# Tuning a nanobody against ribosomal protein bS6

The starting design is a nanobody that lies across the β-sheet of its target, small ribosomal subunit protein bS6 from the PVC group of bacteria. All structures here are computed, and every outcome is a calculated assessment of the interface rather than a measurement.

Target: MKALYEGLFIFPETLSEEDLDQAIDAVKTELEKLEGSLESSTRLGKRSFARPMKKKKAGIYAIIMFRMDGLKIPAFKHRLKLATNVFRAQFVKKEESEIAQEA

Starting design: DVQLVESGGGLVQAGGSLRLSCAASGFTSDTLLAYWGRQAPGKGREWVSGIFISDGGTAYASSVKGRFTISRDNAKNTLYLQMNNLKPEDTALYYCAKWEYYYGDSGPLGLIGYWGQGTQVTVSS

Here is the predicted structure of the unmutated complex.
């Protein structure tokens, strides 16, 4: 059963806009390999970290809304680490019944 | 603990304007991003616009860029969304939300998300 997720993704600060396009496309590809889908991506820009992470001082932030079977989230995290240029990602499941039923 | 309360929704004709407000009990130095999302039937939740607390930088979804303006009153801890030139496809439940840093984990970055109940915006054609 697929659910909606909001993901906050951090990419290396050194990526050009073209490289960032390719990095987001790679995330989409890994989602599709797990029968998920990318619904939207929104680029938030480059930001300095409050504290260095792995000796990095900044990253490029993006929000990616996606759908996936929640049981596949651990596999998705693993694929992101191995197959994409994502520095860090954090996900929150969004419950559609809470809002969609009222609309 | 955390309360995000939206207001300002309503019914408006296409081409009209609305201003949404979000009263929040805590946009603190630990808040990374304060933002508006929306959900319409059949479309899922869409990220709309956000503002980074530390430097005031803004971001917009391509579907609303040029029509919507996010802003914040630091003194009142209030987030706003000015929506101009509204279209029927903007009809949705709009919710205020934030991502907050969590430090003290074994990793250097953890994040927690919070969101409000939302305020309905309906744009008639």
């Amino acid at each position: 059963m697929k659910a909606l997720y909001e993901g906050l993704f951090i990419f290396p600060e050194t990526l050009s806009e073209e490289d960032l396009d390719q990095a987001i496309d790679a995330v989409k590809t890994e989602l599709e390999k797990l029968e998920g889908s990318l619904e939207s991506s929104t680029r938030l820009g480059k930001r300095s970290f409050a504290r260095p992470m792995k000796k990095k001082k900044a990253g490029i932030y993006a929000i990616i809304m996606f759908r996936m079977d929640g049981l596949k989230i651990p596999a998705f995290k693993h694929r992101l680490k191995l197959a994409t240029n994502v520095f860090r990602a954090q996900f929150v499941k969004k419950e559609e019944s809470e809002i969609a039923q009222e609309a | 603990d955390v309360q995000l309360v939206e207001s300002g929704g309503g019914l408006v004709q296409a081409g009209g304007s609305l201003r949404l407000s979000c009263a929040a009990s805590g946009f603190t130095s630990d808040t990374l991003l304060a933002y508006w999302g929306r959900q319409a039937p059949g479309k899922g939740r869409e990220w709309v616009s956000g503002i980074f607390i530390s430097d005031g930088g803004t971001a917009y979804a391509s579907s609303v860029k040029g029509r919507f303006t996010i802003s914040r009153d630091n003194a009142k801890n209030t987030l706003y969304l000015q929506m101009n030139n509204l279209k029927p496809e903007d009809t949705a439940l709009y919710y205020c939300a934030k991502w907050e840093y969590y430090y003290g984990d074994s990793g250097p970055l953890g994040l927690i998300g919070y969101w409000g109940q939302g305020t309905q915006v309906t744009v008639s054609s």

Numbering runs sequentially along each chain, not by an antibody scheme. Residues belong to the binder unless introduced as the target's.

All three binding loops take part. In CDR1, Y35 hydrogen-bonds to target E6. In CDR2, F52 rests against target L44, R47 and Y61. CDR3 reaches target L8 and Q90 on the sheet and target R51 and M53 in a loop. The framework also contributes, with W47 covering target T42, L44 and I63. This design is the current lead as the rounds begin.

## Round 1: P108D

P108 in CDR3 touches target M53. Its replacement with aspartate is predicted to leave binding about the same, and is not kept. D108 finds no lasting partner, suggesting that the proline contact contributes little.

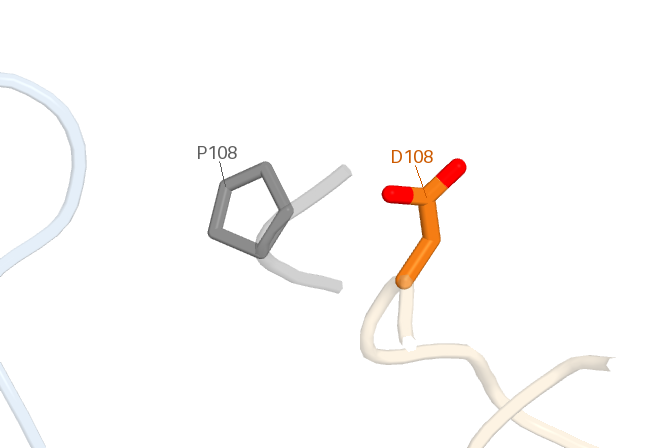
P108D is shown with the old binder laid onto the new pose, old side chain gray and new orange; target residues, blue in other close-ups, are too distant to draw. Only one of the repeated predictions is pictured each time, with dashes for its possible hydrogen bonds; the discussion ignores those that don't recur across predictions.

## Round 2: W99F

W99 in CDR3 hydrogen-bonds to target E6 and lies against target L8, Q90, F91 and V92. With phenylalanine, predicted stability hardly changes, so the current lead stays.

The smaller ring meets target G7, L8 and Q90. Framework Y95 gains a hydrogen bond to target E6, while D55 loses its salt bridge to target R47. These gains and losses may cancel.

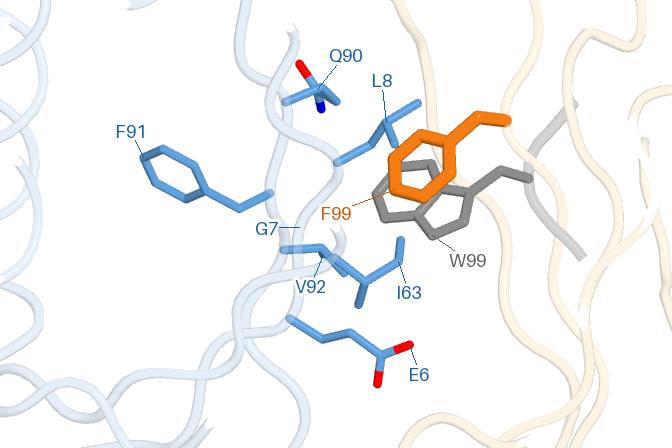
W99F is shown among target E6, G7, L8 and Q90.

## Round 3: F52Y, Y101E, Y103W, P108L

F52 covers target L44, R47 and Y61. In CDR3, Y101 hydrogen-bonds to target Y61, Y103 touches target R51, and P108 touches target M53. Together the replacements are predicted to diminish binding, and are dropped. The variant cannot be placed reliably, so contacts offer no explanation.

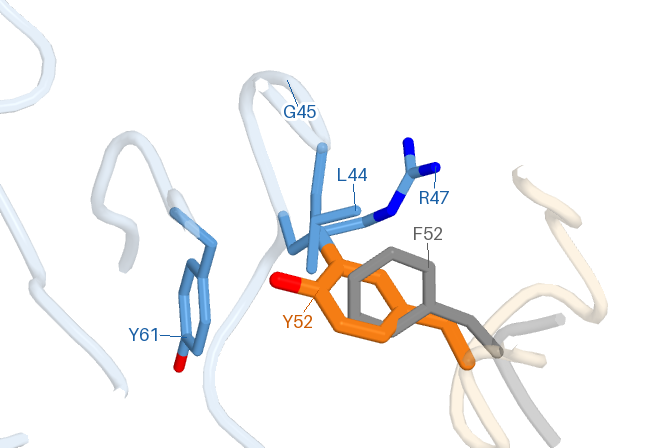
F52Y is shown beside target L44, R47 and Y61.

## Round 4: I53P, W99F, Y103D, L109D

I53 in CDR2 has no regular partner. In CDR3, W99 sits on the sheet, Y103 leans on target R51, and L109 grazes target R88. This combination is predicted to stabilize the complex and becomes the current lead.

The pose shifts, bringing salt bridges between D109 and target K77 and between the unchanged D30 and target R51. F99 meets target G7, L8 and Q90, D103 only brushes target R51, and P53 stays unengaged. Pairing acids with the target's basic side chains plausibly helps, though no single replacement can be credited.

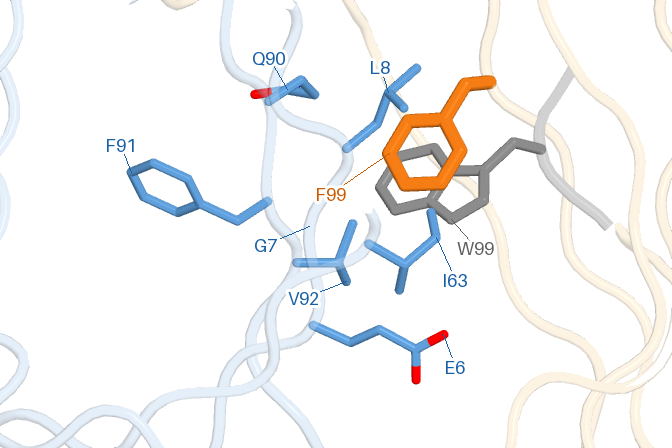
W99F is shown with target E6, L8, Q90 and V92.

## Round 5: S106D

S106 in CDR3 makes no consistent contact. Aspartate is predicted to have little effect on binding and is not adopted. It only skims target K54, probably too loosely for the opposite charges to matter.

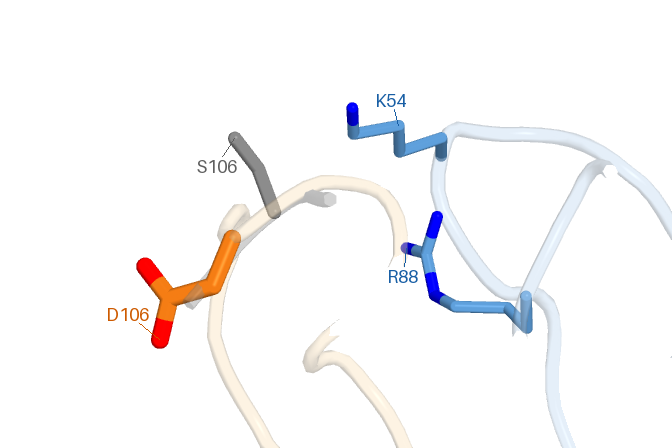
S106D is shown near target K54 and R88.

## Round 6: F99W, S106Y, P108D, D109E

Within CDR3, F99 contacts target G7, L8 and Q90, S106 is free, P108 grazes target K81 and Q90, and D109 pairs with target K77. The set is predicted to destabilize the complex, so the current lead stands. No dependable pose emerges to show whether the longer glutamate preserves the salt bridge.

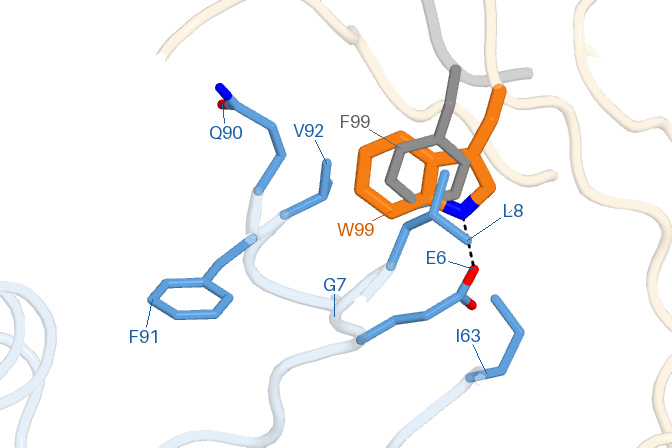
F99W is shown against target G7, L8 and Q90.

## Round 7: Y35W, D105F, L111I, G113Q

Y35 hydrogen-bonds to target E6 and touches target I63. In CDR3, D105 is free and G113 skims target Q90 and V92, while L111 contacts target I10 and hydrogen-bonds through its backbone to target Q90. These replacements are predicted to diminish binding sharply and are discarded.

The pose is uncertain. Losing the tyrosine hydroxyl or crowding the sheet could be responsible.

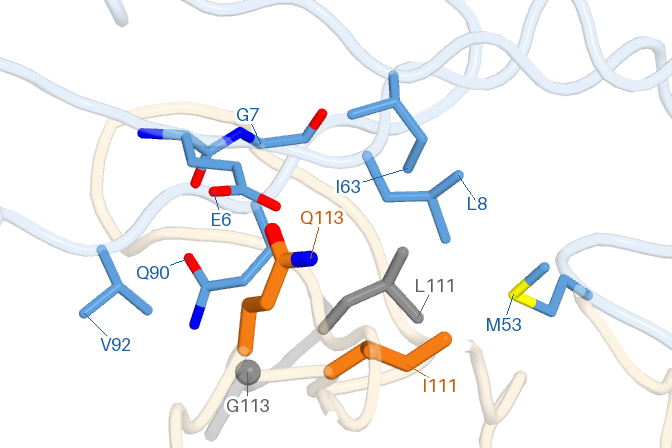
L111I and G113Q are laid onto the earlier pose, near target L8, Q90 and V92.

## Round 8: D30R, L32Y, L33Y, G110E

In CDR1, D30 pairs with target R51, L32 touches target L8 and Y61, and L33 touches target L44. G110 in CDR3 grazes target R88. The changes are predicted to destabilize the complex, and none is kept.

Arginine at position 30 might repel target R51, but without a trustworthy pose this is conjecture.

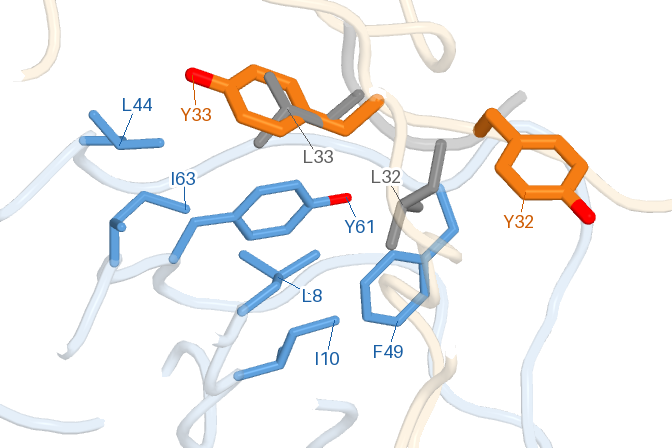
L32Y and L33Y are laid onto the earlier pose, beside target L8, L44 and Y61.

## Round 9: P108H, D109W, L111Y, G113W

P108 and G113 lie at the fringe of target Q90, L111 contacts it directly, and D109 pairs with target K77. Aromatic rings at all these CDR3 positions are predicted to destabilize the complex severely, leaving the current lead in place. The variant has no convincing placement; the added bulk may simply not fit.

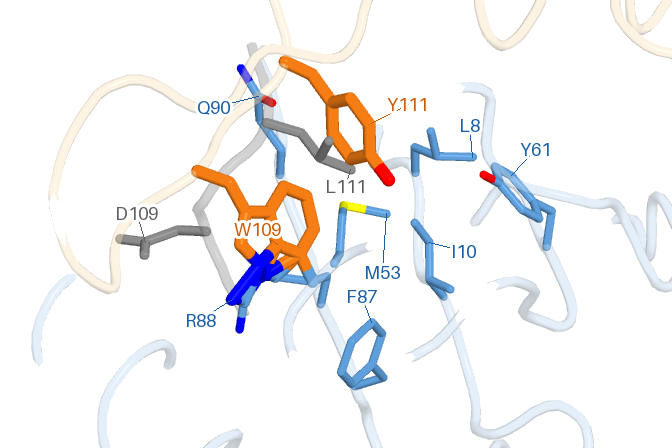
L111Y and D109W are shown with target I10, R88 and Q90.

## Round 10: F99W, D105E, P108D, G110E

F99 sits over target G7, L8 and Q90, D105 is free, P108 skims target K81 and Q90, and G110 skims target R88. This group is predicted to diminish binding and is set aside.

W99 reaches target F91 and V92 again but does not bond to target E6, and Y95 loses its own bond there. The new acids find no firm partners, so the variant may give up a useful interaction for little return.

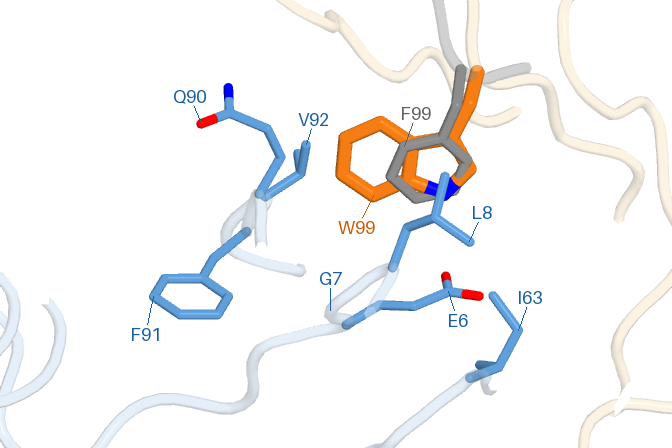
F99W is shown alongside target E6, F91 and V92.

## Round 11: D30L, Y35R, G107S, L111I

D30 pairs with target R51, Y35 bonds to target E6, and L111 contacts target I10 and Q90, while G107 in CDR3 is unengaged. The replacements are predicted to diminish binding greatly and are not carried forward. Disturbing several polar anchors is a possible cause, though the pose is too uncertain to tell.

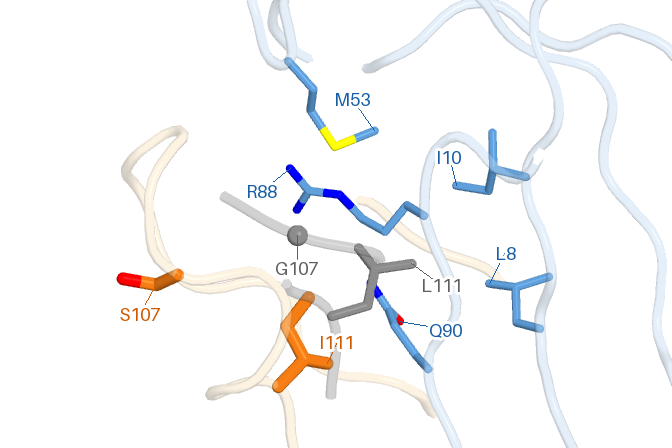
L111I and G107S are shown near target I10, R88 and Q90.

## Round 12: F99Y

This replacement adds a hydroxyl to the ring lying on target G7, L8 and Q90. It is predicted to destabilize the complex, so phenylalanine stays.

Y99 hydrogen-bonds to the backbone of target E6 and L8. However, Y95 loses its bond to target E6, L33 leaves target L44, and Y35 leaves target I63. Accommodating the hydroxyl seems to cost the neighbors more than the new bonds repay.

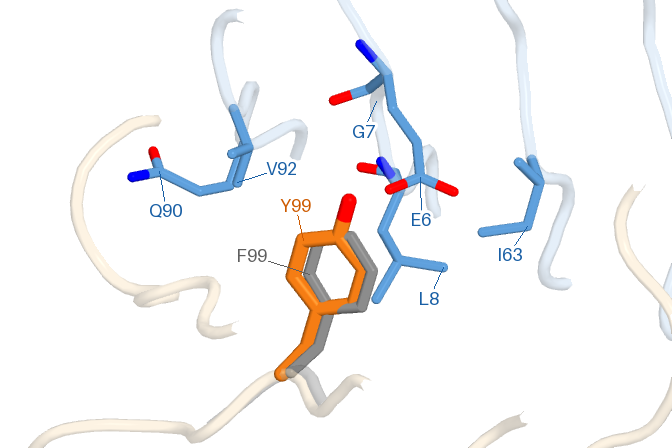
F99Y is shown with target E6, L8, I63 and Q90.

## Round 13: L33I, D103F, G107S, P108A

L33 rests on target L44, D103 brushes target R51, G107 is free, and P108 grazes target K81 and Q90. The set is predicted to boost binding, making this variant the current lead.

F103 lies against target R51 and M53, while Y101 gives up contacts with target A50 and R51. I33 only skims target L8 and L44, and S107 and A108 have no steady partners. Better packing against the target loop may contribute, but the individual effects cannot be separated.

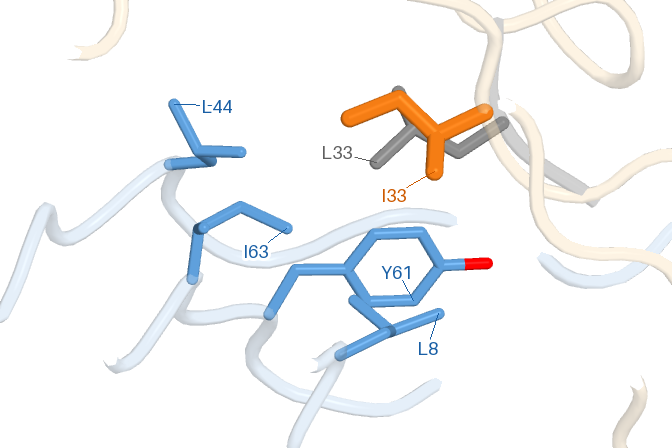
L33I is shown among target L8, L44, Y61 and I63.

## Round 14: I112T

I112 in CDR3 makes only glancing contact with target Q90. Threonine is predicted to destabilize the complex strongly and is rejected.

T112 brushes target F91 and V92, which does not explain so large a loss. Perhaps the more hydrophobic isoleucine supports the shape of CDR3 itself.

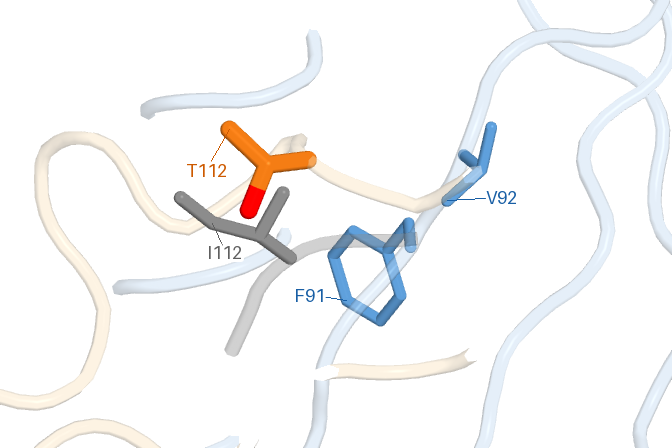
I112T is shown near target F91 and V92, with the old binder laid onto the new pose.

## Round 15: I33L, F99Y, Y101F, G113S

I33 and G113 touch the sheet lightly, and F99 covers target G7, L8 and Q90. Y101 now contacts target M53 and hydrogen-bonds to target R88. Together these changes are predicted to diminish binding steeply, and the current lead holds.

The pose moves. Y99 bonds to target E6 but leaves target Q90, F101 keeps only target M53, and L32 and Y35 lose packing. Round 12 makes F99Y a suspect, and removing the hydroxyl at position 101 may add to the loss.

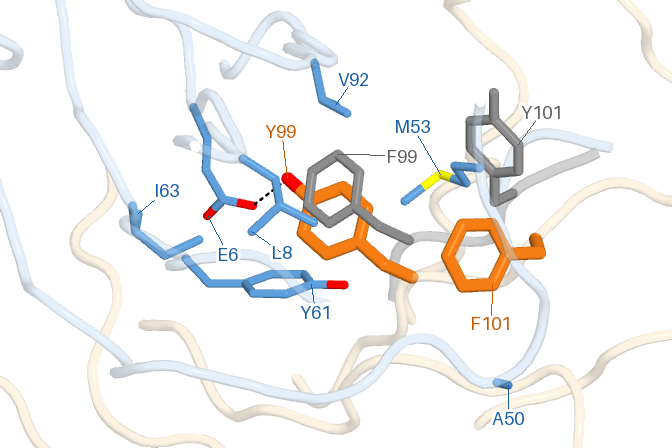
F99Y and Y101F are shown with target E6, L8 and M53.

## Round 16: Y101R

Y101 lies against target M53 and R88, hydrogen-bonding to the latter. Arginine is predicted to stabilize the complex, and the variant becomes the current lead.

R101 hydrogen-bonds to the backbone of target R51 and P52 and runs alongside target R51 and M53. Arginine's long side chain is well suited to donating hydrogen bonds to a loop's carbonyls, which apparently outweighs the nearby positive charge of target R51.

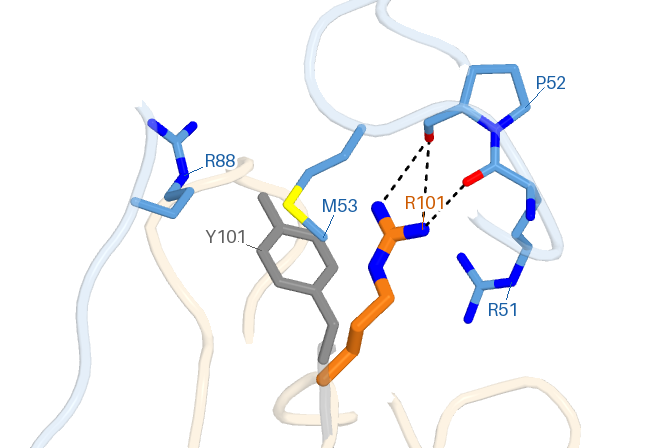
Y101R is shown beside target R51, P52, M53 and R88.

## Round 17: S29L, D30K, R101L, A108D

S29 in CDR1 grazes target A50, D30 pairs with target R51, R101 grips the target loop's backbone, and A108 skims target K54 and R88. The combination is predicted to destabilize the complex greatly and is dropped.

No reliable pose is available. Lysine cannot pair with target R51, and leucine's side chain cannot hydrogen-bond, so the hold on that loop may fail.

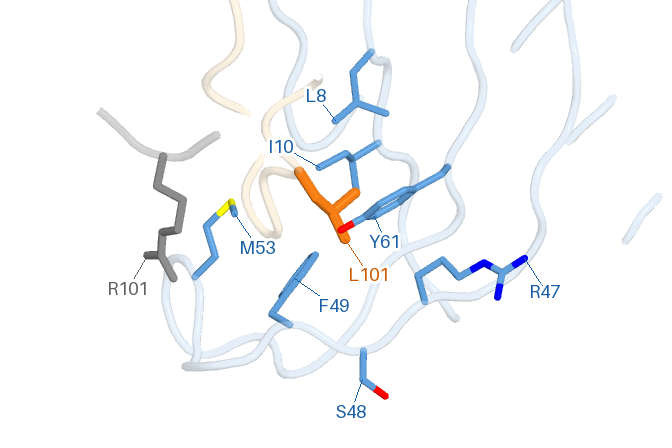
R101L is laid onto the earlier pose, with target F49, M53 and Y61.

## Round 18: F103E

In the current lead, F103 no longer has a steady target contact. Glutamate is predicted to leave stability essentially unchanged, so phenylalanine remains. E103 forms a salt bridge with target R51, but its benefit may be offset by the cost of pulling water away from the charges.

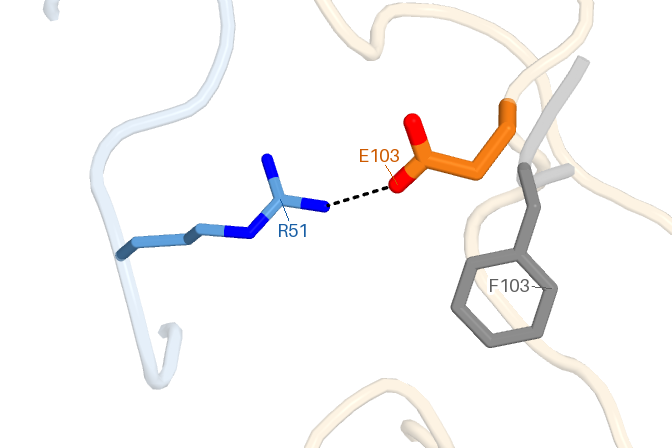
F103E is shown next to target R51.

## The resulting design

The best design is the one from round 16. It carries L33I, I53P, W99F, Y101R, Y103F, G107S, P108A and L109D, which together are predicted to boost binding greatly over the start. Confidence in its modelled interface is moderate.

Final design: DVQLVESGGGLVQAGGSLRLSCAASGFTSDTLIAYWGRQAPGKGREWVSGIFPSDGGTAYASSVKGRFTISRDNAKNTLYLQMNNLKPEDTALYYCAKFERYFGDSSADGLIGYWGQGTQVTVSS

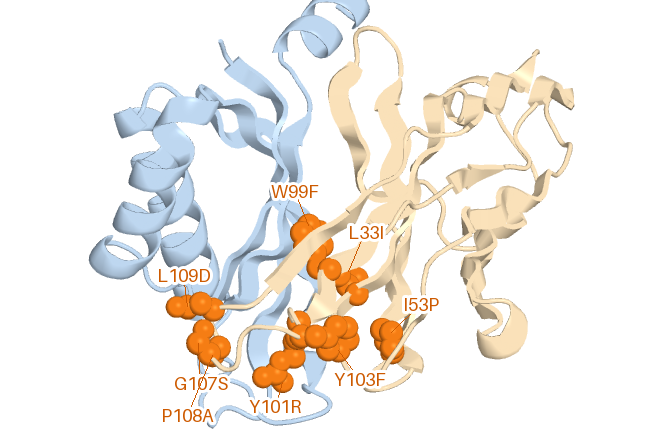
The final complex is shown with the target pale blue, the binder pale orange, and side chains that differ from the start as orange spheres.

## What this target wants

The predictions favor hydrophobic cover for the target's sheet: L32, I33, W47 and F52 across the patch formed by target L8, L44, Y61 and I63, with F99 and L111 around target Q90. At position 99, phenylalanine matches tryptophan in the starting design and outperforms tyrosine later. Position 112 strongly favors isoleucine over threonine despite little direct contact.

They also favor well-placed polar partners. Y35, Y95 and R45 surround the acidic target E6, while the target loop takes an acid at position 30 for its R51 and arginine at position 101 for its backbone.

Extra acids introduced singly at positions 103, 106 and 108 bring no predicted gain. The predictions disfavor combinations that remove D30 or Y35 or crowd positions 108 to 113 with large rings, although those rounds do not isolate a cause.